Student: What is the glutamate that sits just past the target's pair of cysteines? The target is a glutaredoxin domain-containing protein from Bacillaceae: MENQVVVYISDACEECERMVALLDKEDVEYKLKNISENKQHLHDLQKEHIYATPALLIKGKKVLGYQEQRIKQLLMRL

The starting antibody Fv is: VH: EVQLQESGPGLAKPSQTLSLTCSVTGSSITSGAWNWIRKFPGNKLEYMGYILFAGSTNYNPSLKSQISITRDTSKNHYYLQLNSVTTEDTATYYCARKRLTSSGLDVWGTGTTVTVSS VL: DIVLTQSPASLPVSLGQRATISCRASKSLSDDGDYYLHWYQQKPGQPPKPLIYLASKLESGVPARFSGSGSGTDFTLNIHPVEEEDAATYYCQHRFGGRLTFGGGTKLEIK

Here is the predicted structure of the unmutated complex.
């Protein structure tokens, strides 16, 4: 089963740094998409009905903002 | 313009603790990811670890028991401490900033060479 | 983990010719429009210098004779025409989790 982890971030985003740090500590392979650098990433995020960063897409779930316990729980099922 | 500069002892003896300083100008270390990398005499690069805005650290597992990365935000410095060094820790040590988005190292220091020998 | 294998380890080339440096990843890298593979140039006595990011995008101030390409597992750095100042070691780099992984380097030498 394919388990892709995608995190959307923006520049000057403190919660984005916290989310990246968590994913790094959990040794997760993930893709970073910065909406400040590429507007297509912003449009893709908006198609998912997400209007803020950070946003984590994992196993068809959407995690809005830095929610450490929920993120860890989802990662344990990879 | 963001600039990074390493400083350290040049020479260390086996079993000592190696301490290096990265001085950062042109940007605050309370933003971004701040890294240590070393280059061995065979030109192989090894990533050592980082410290983030909130003070969170992440270390290469191969160094986990030896390494500590800290910072002093009032001086805009961050530090590498490597315990119990051996001759295999002889290298040129670089500090570098990681661009969060691409995960590339966009600014590097000039490097400081440390030789570990009796 | 992802291993980056660079070839050749040493690349002698004549001025004005093309140099092609290969970086091969042990697993396919992202293919959603962005390849998180970067190139650095390190001249003797100098720190590594960012050259190319996201496989093909030139860093600011890098001459147009440098180019990057590739996808999946196979990436290349091209230098054409090679100039005297290009003598250096070139490294590719990728991120896996909290670790950055570097290729073993390719030393470009002017014949």
């Amino acid at each position: 089963m394919e388990n892709q982890v995608v995190v959307y971030i923006s520049d000057a985003c403190e919660e984005c740094e916290r989310m990246v740090a968590l994913l790094d500590k959990e040794d997760v392979e993930y893709k970073l998409k910065n909406i400040s650098e590429n507007k297509q990433h912003l449009h893709d995020l908006q198609k998912e009905h997400i209007y803020a960063t950070p946003a984590l897409l994992i196993k068809g779930k959407k995690v809005l903002g830095y929610q450490e316990q929920r993120i860890k729980q989802l990662l344990m099922r990879l | 313009e963001v600039q990074l500069q390493e400083s350290g002892p040049g020479l260390a003896k086996p079993s000592q603790t190696l301490s290096l300083t990265c001085s950062v100008t042109g940007s605050s270390i309370t933003s971004g990811a701040w890294n240590w990398i070393r280059k061995f005499p065979g030109n192989k690069l090894e990533y050592m670890g980082y410290i983030l805005f909130a003070g969170s650290t992440n270390y290469n597992p191969s160094l986990k028991s030896q390494i500590s990365i800290t910072r002093d935000t009032s001086k805009n410095h961050y530090y590498l401490q490597l315990n119990s060094v051996t001759t295999e820790d002889t290298a040129t040590y670089y500090c570098a900033r990681k661009r969060l988005t691409s995960s590339g190292l966009d600014v590097w220091g000039t490097g400081t060479t440390v030789t570990v020998s009796s | 983990d992802i291993v980056l294998t660079q070839s050749p380890a040493s690349l002698p080339v004549s001025l004005g010719q093309r140099a092609t440096i290969s970086c091969r990843a042990s697993k396919s890298l992202s293919d959603d429009g962005d390849y998180y593979l970067h190139w650095y140039q390190q001249k003797p006595g100098q720190p590594p210098k960012p050259l190319i990011y996201l496989a093909s995008k030139l860093e600011s101030g890098v001459p147009a004779r440098f180019s990057g390409s590739g996808s999946g597992t196979d990436f290349t750095l091209n230098i054409h025409p090679v100039e005297e100042e290009d003598a250096a070691t070139y490294y590719c780099q990728h991120r896996f989790g909290g670790r950055l992984t570097f290729g073993g380097g390719t030393k470009l030498e002017i014949k």

Tutor: That is E17, on a helix that also carries D24 and K25. The site continues along a strand through E29, Y30, K31, L32 and K33. Antibody residues are marked HC or LC and numbered sequentially along each chain; unmarked residues are the target's. Every structure here, and every gain, loss or tie, is a computational estimate rather than a measurement.

Student: What does LC S30→R/G97→D/G98→V do? LC S30 has no lasting contact, while the two CDR-L3 glycines skim D24 and D27.

Tutor: Predicted binding is much weaker, and the complex cannot be modelled reliably. An aspartate near those acids may be repelled, or the loop may need its glycines, but the swaps cannot be judged separately.

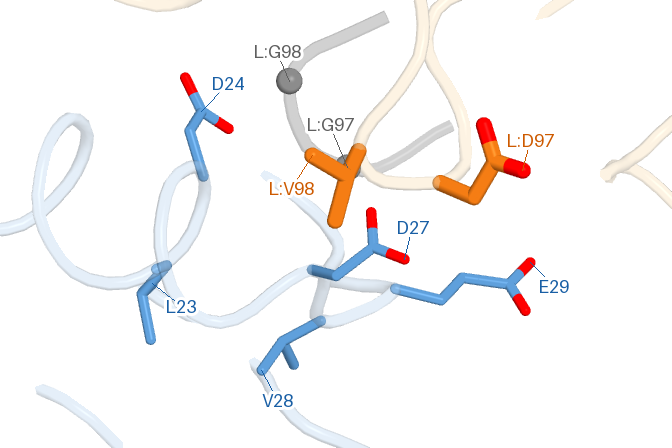
LC G97→D/G98→V overlaid on the starting pose near D24 and D27, with old side chains gray, new ones orange and target residues blue. Each close-up shows one of several predicted models, with close polar atoms joined by dashes; only those that persist from model to model count as bonds in the text.

Student: And LC F96→M, where the ring rests against E29?

Tutor: It is predicted to be harmless, with no advantage. Methionine only brushes D27 and E29, so the ring's contact seems to contribute little.

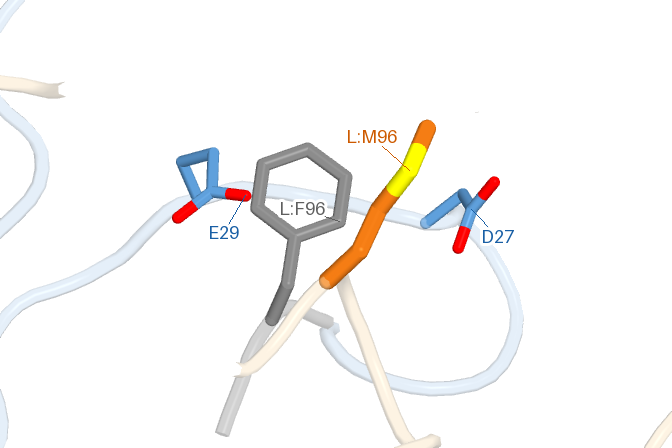
LC F96→M beside D27 and E29.

Student: How about LC D31→F? This CDR-L1 aspartate makes no consistent contact.

Tutor: That is a predicted gain, and the candidate becomes the incumbent, our best design so far. The ring lies against Q4, E29, Y30 and K31, probably burying strand surface that aspartate leaves unused. Elsewhere, the HC F53 and HC A54 backbones gain hydrogen bonds to E17, while LC Y36 loses its bond to the L32 backbone.

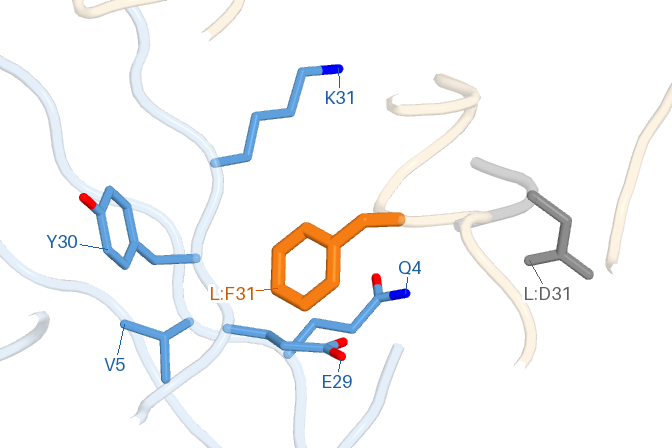
LC D31→F near Q4, E29, Y30 and K31, with the old binder overlaid on the new pose.

Student: What about HC N58→S/L100→V with LC G97→A? In the incumbent, HC N58 grazes D24 and K25, HC L100 grazes L32, and LC G97 skims D24, D27 and V28.

Tutor: The predicted loss is large, with no dependable placement on the target. Such light contacts don't explain it, though altered loop shapes might.

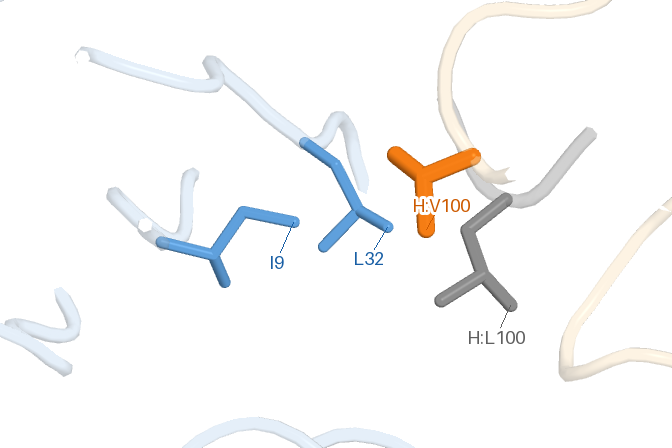
HC L100→V overlaid on the incumbent's pose near I9 and L32.

Student: What happens with HC T101→D in CDR-H3, where threonine lightly touches L32, N34 and E37?

Tutor: Predicted binding is about unchanged, so the incumbent stays. The aspartate sits close to the like charge of E37, a cost perhaps offset by new CDR-H2 contacts with E17.

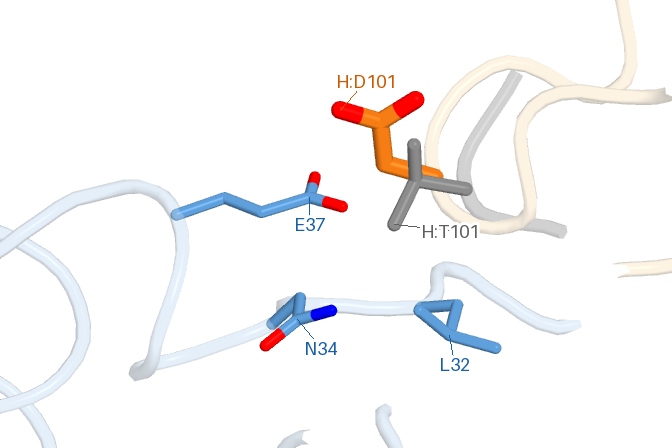
HC T101→D near L32, N34 and E37.

Student: And HC N58→Y, at the asparagine that grazes D24 and K25?

Tutor: Predicted binding is stronger, and this candidate takes over. Tyrosine leans against both residues, its broad ring probably covering helix surface that asparagine hardly reaches. HC F53 also picks up A12 and C13, and HC A54 meets E14.

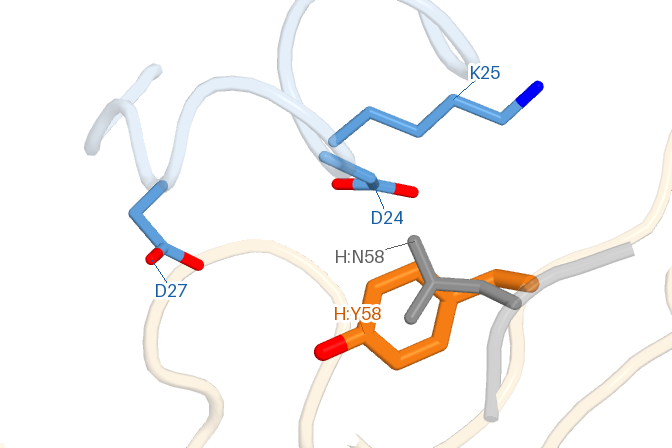
HC N58→Y beside D24, K25 and D27.

Student: How does LC F96→M fare on this incumbent, where the ring meets both D27 and E29?

Tutor: The prediction is a tie, and phenylalanine stays. Methionine makes only glancing contact, and a backbone hydrogen bond between LC G98 and D24 disappears, apparently at little cost.

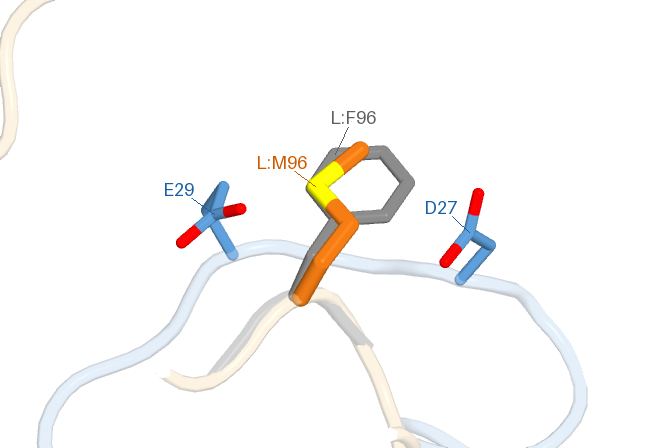
LC F96→M next to D27 and E29.

Student: What about HC T101→L, replacing that light touch on L32, N34 and E37?

Tutor: It is predicted to be harmful. Leucine reaches I9 and V20, and HC S102 meets L32, but the LC G97 backbone loses its hydrogen bond to E29. Fitting the larger side chain may shift the binder enough to outweigh the hydrophobic contact.

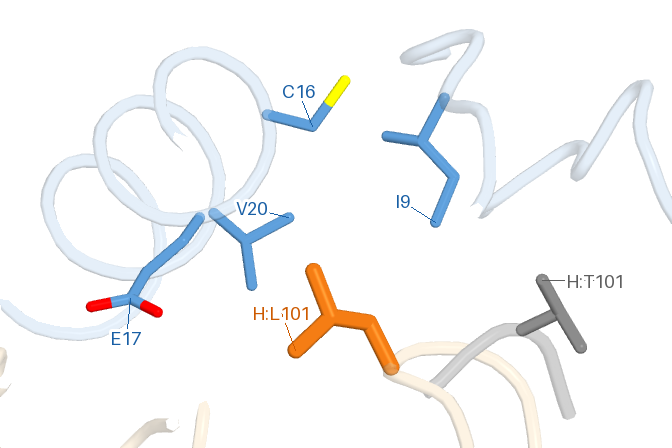
HC T101→L near I9, C16, E17 and V20, with the old binder overlaid on the new pose.

Student: What of HC F53→Y/S102→K with LC F96→M? HC F53 covers A12, C13, E14 and E17, and its backbone bonds to E17. HC S102 has no regular partner, and LC F96 meets D27 and E29.

Tutor: Together they give a predicted loss. Tyrosine keeps only the backbone bond, lysine finds no partner, and methionine rests on E29. Also gone are the salt bridge from LC D32 to K33 and the hydrogen bonds from HC S56 to E17 and LC R95 to Y30. Those losses may explain the result, but no single swap can be blamed.

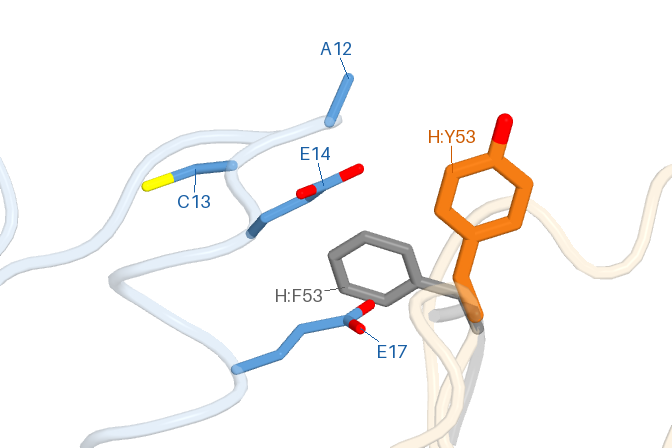
HC F53→Y near A12, C13, E14 and E17.

Student: And HC F53→Y/A54→G/K98→R? HC F53 sits as before, HC A54 touches E14 and bonds to E17 through its backbone, and HC K98 has no stable contact.

Tutor: This combination is predicted to be helpful and becomes the incumbent. Tyrosine now nestles against C13 and E17 and hydrogen-bonds to their backbones. Glycine retains the E17 bond, arginine just reaches D24, and HC T101 settles against L32. Glycine may give the tyrosine room to seat itself, though the credit belongs to the whole set.

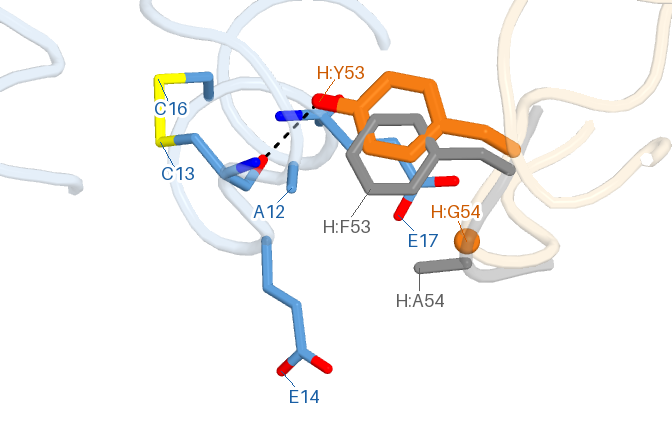
HC F53→Y/A54→G near C13, E14, C16 and E17.

Student: What does LC F96→Q do to the ring's contact with D27 and E29?

Tutor: The swap is predicted to be neutral and is not kept. Glutamine only brushes D27, which suggests this position needs neither a ring nor a hydrophobic side chain.

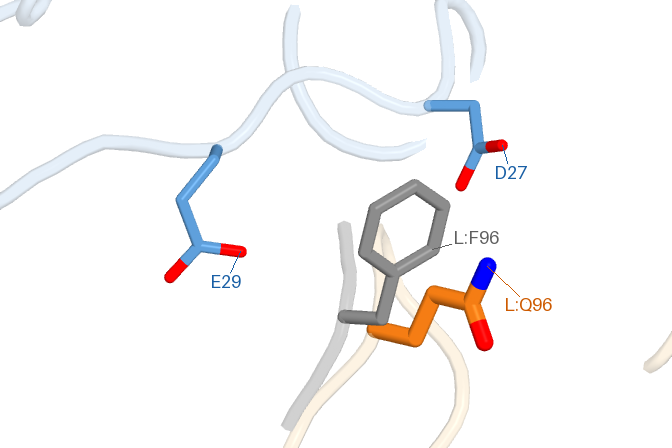
LC F96→Q beside D27 and E29.

Student: How about HC G54→Y/T101→L with LC R95→D? The glycine backbone bonds to E17, and the threonine lies against L32. The arginine forms a salt bridge with D24, rests on Y30 and bonds to its backbone.

Tutor: Predicted binding is far weaker, and no trustworthy complex emerges. Reversing the charge facing D24 is a plausible cause, as is crowding from either HC swap.

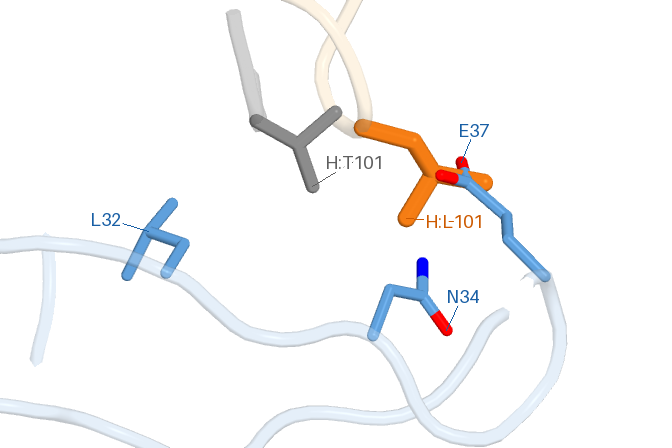
HC T101→L overlaid on the incumbent's pose near L32, N34 and E37.

Student: And HC T101→W alone, at that same contact with L32?

Tutor: That brings a large predicted loss. Tryptophan lies against E37 and hydrogen-bonds to it, while LC F31 loses touch with V5. As with leucine, extra bulk here seems to disturb the fit elsewhere.

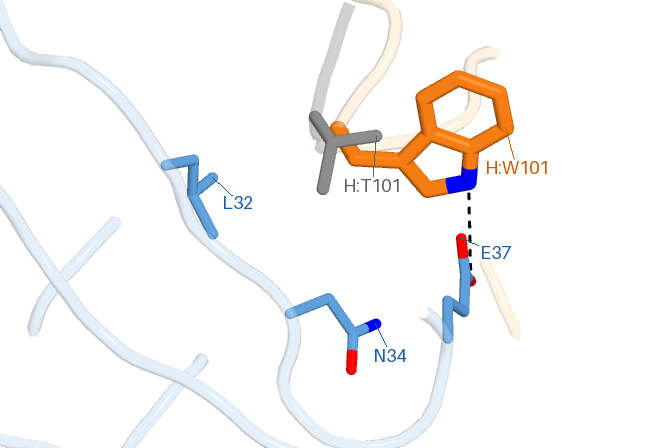
HC T101→W near L32, N34 and E37.

Student: What about HC Y58→D with LC F31→D/D34→S? HC Y58 leans on D24, LC F31 spans Q4, V5 and E29 through K31, and LC D34 forms a salt bridge with K31.

Tutor: The set is predicted to be very harmful. HC D58 gains a salt bridge to K25, but LC D31 holds no contact and LC S34 scarcely reaches K31. The new ion pair probably cannot repay the loss of both rings and the old bridge.

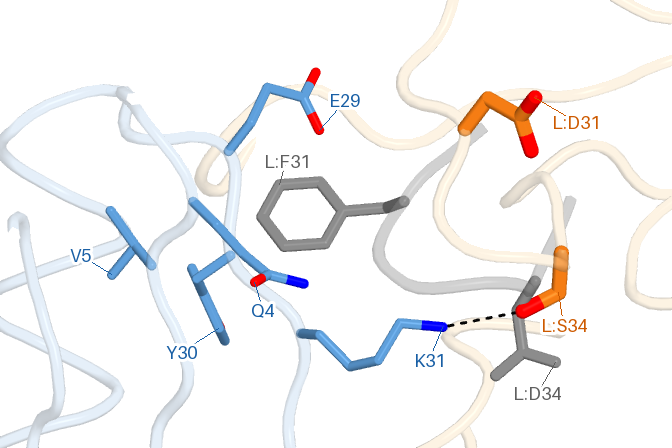
LC F31→D/D34→S near Q4, V5, E29, Y30 and K31.

Student: And LC F31→Y, on that same patch of strands?

Tutor: Predicted binding holds about level, so phenylalanine remains. Tyrosine covers the same residues and adds hydrogen bonds to the V5 and E29 backbones. The ring likely does the work, with the hydroxyl's bonds merely replacing those it would make with water.

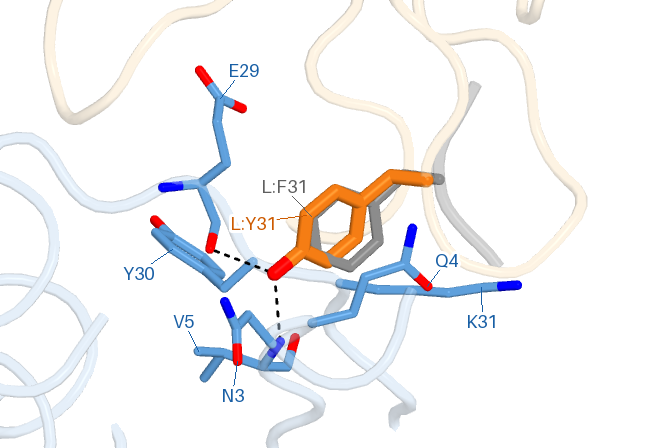
LC F31→Y near Q4, V5, E29, Y30 and K31.

Student: What happens with HC G54→E/T101→L and LC G98→W? These residues respectively bond to E17, lie against L32 and skim D24.

Tutor: The predicted loss is severe, and the binder's position is too uncertain to interpret. Glutamate could repel E17, and either of the other swaps could crowd the interface.

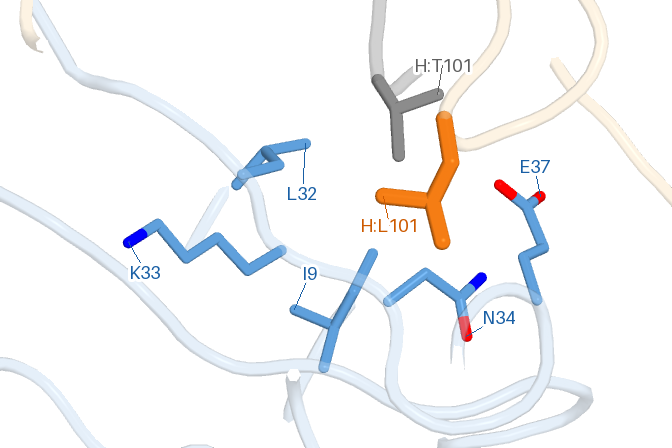
HC T101→L overlaid on the incumbent's pose near I9, L32, N34 and E37.

Student: And HC S56→D? The serine sits against E17 and hydrogen-bonds to it through both backbone and side chain.

Tutor: Predicted binding is much weaker. Aspartate leaves E17 and only grazes R18 and A21, while HC Y53 loses its hold on C13 and its bond to the E17 backbone. Trading a hydrogen-bond donor for a negative charge probably pushes the loop away from the glutamate.

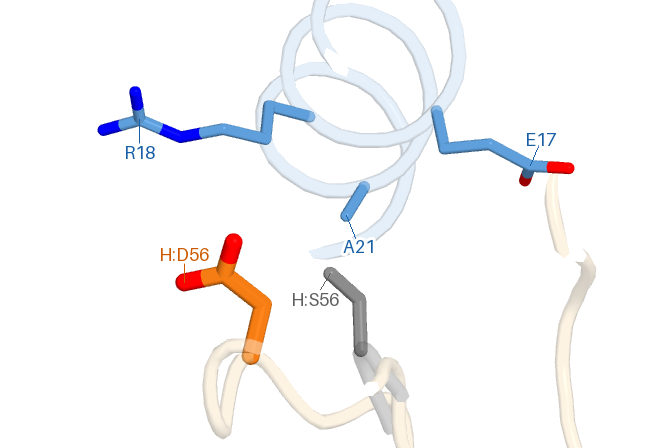
HC S56→D near E17, R18 and A21.

Student: Which design comes out best overall?

Tutor: The one carrying HC F53→Y/A54→G/N58→Y/K98→R and LC D31→F. Its modelled interface is confident, and its predicted binding is much stronger than the starting design's: VH: EVQLQESGPGLAKPSQTLSLTCSVTGSSITSGAWNWIRKFPGNKLEYMGYILYGGSTYYNPSLKSQISITRDTSKNHYYLQLNSVTTEDTATYYCARRRLTSSGLDVWGTGTTVTVSS VL: DIVLTQSPASLPVSLGQRATISCRASKSLSFDGDYYLHWYQQKPGQPPKPLIYLASKLESGVPARFSGSGSGTDFTLNIHPVEEEDAATYYCQHRFGGRLTFGGGTKLEIK

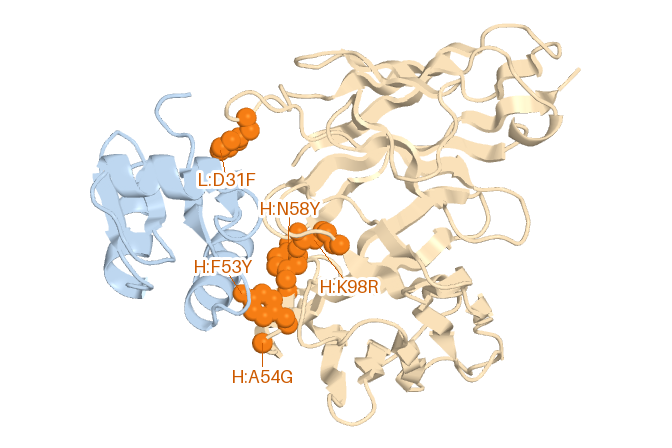
The whole final complex, with the target pale blue, the binder pale orange and the side chains that differ from the start as orange spheres.

Student: So what does this target want from a binder?

Tutor: The predictions favor a CDR-H2 loop that cups E17 with hydrogen bonds, using HC Y53, HC G54, HC G55 and a small, uncharged donor at HC 56. They favor aromatic rings at LC 31, over the strands, and at HC 58, beside D24, which HC Y50 also engages. The best model matches charges too: LC R95 pairs with D24, LC D32 with K31 and K33, and LC D34 with K31, although none is tested alone.

LC 96 tolerates methionine or glutamine, while HC 101 does best staying small. The predictions argue against bulk at HC 101 and against an acid facing E17. Replacing the glycines at HC 54, LC 97 or LC 98 also looks risky, though that evidence comes only from combined swaps.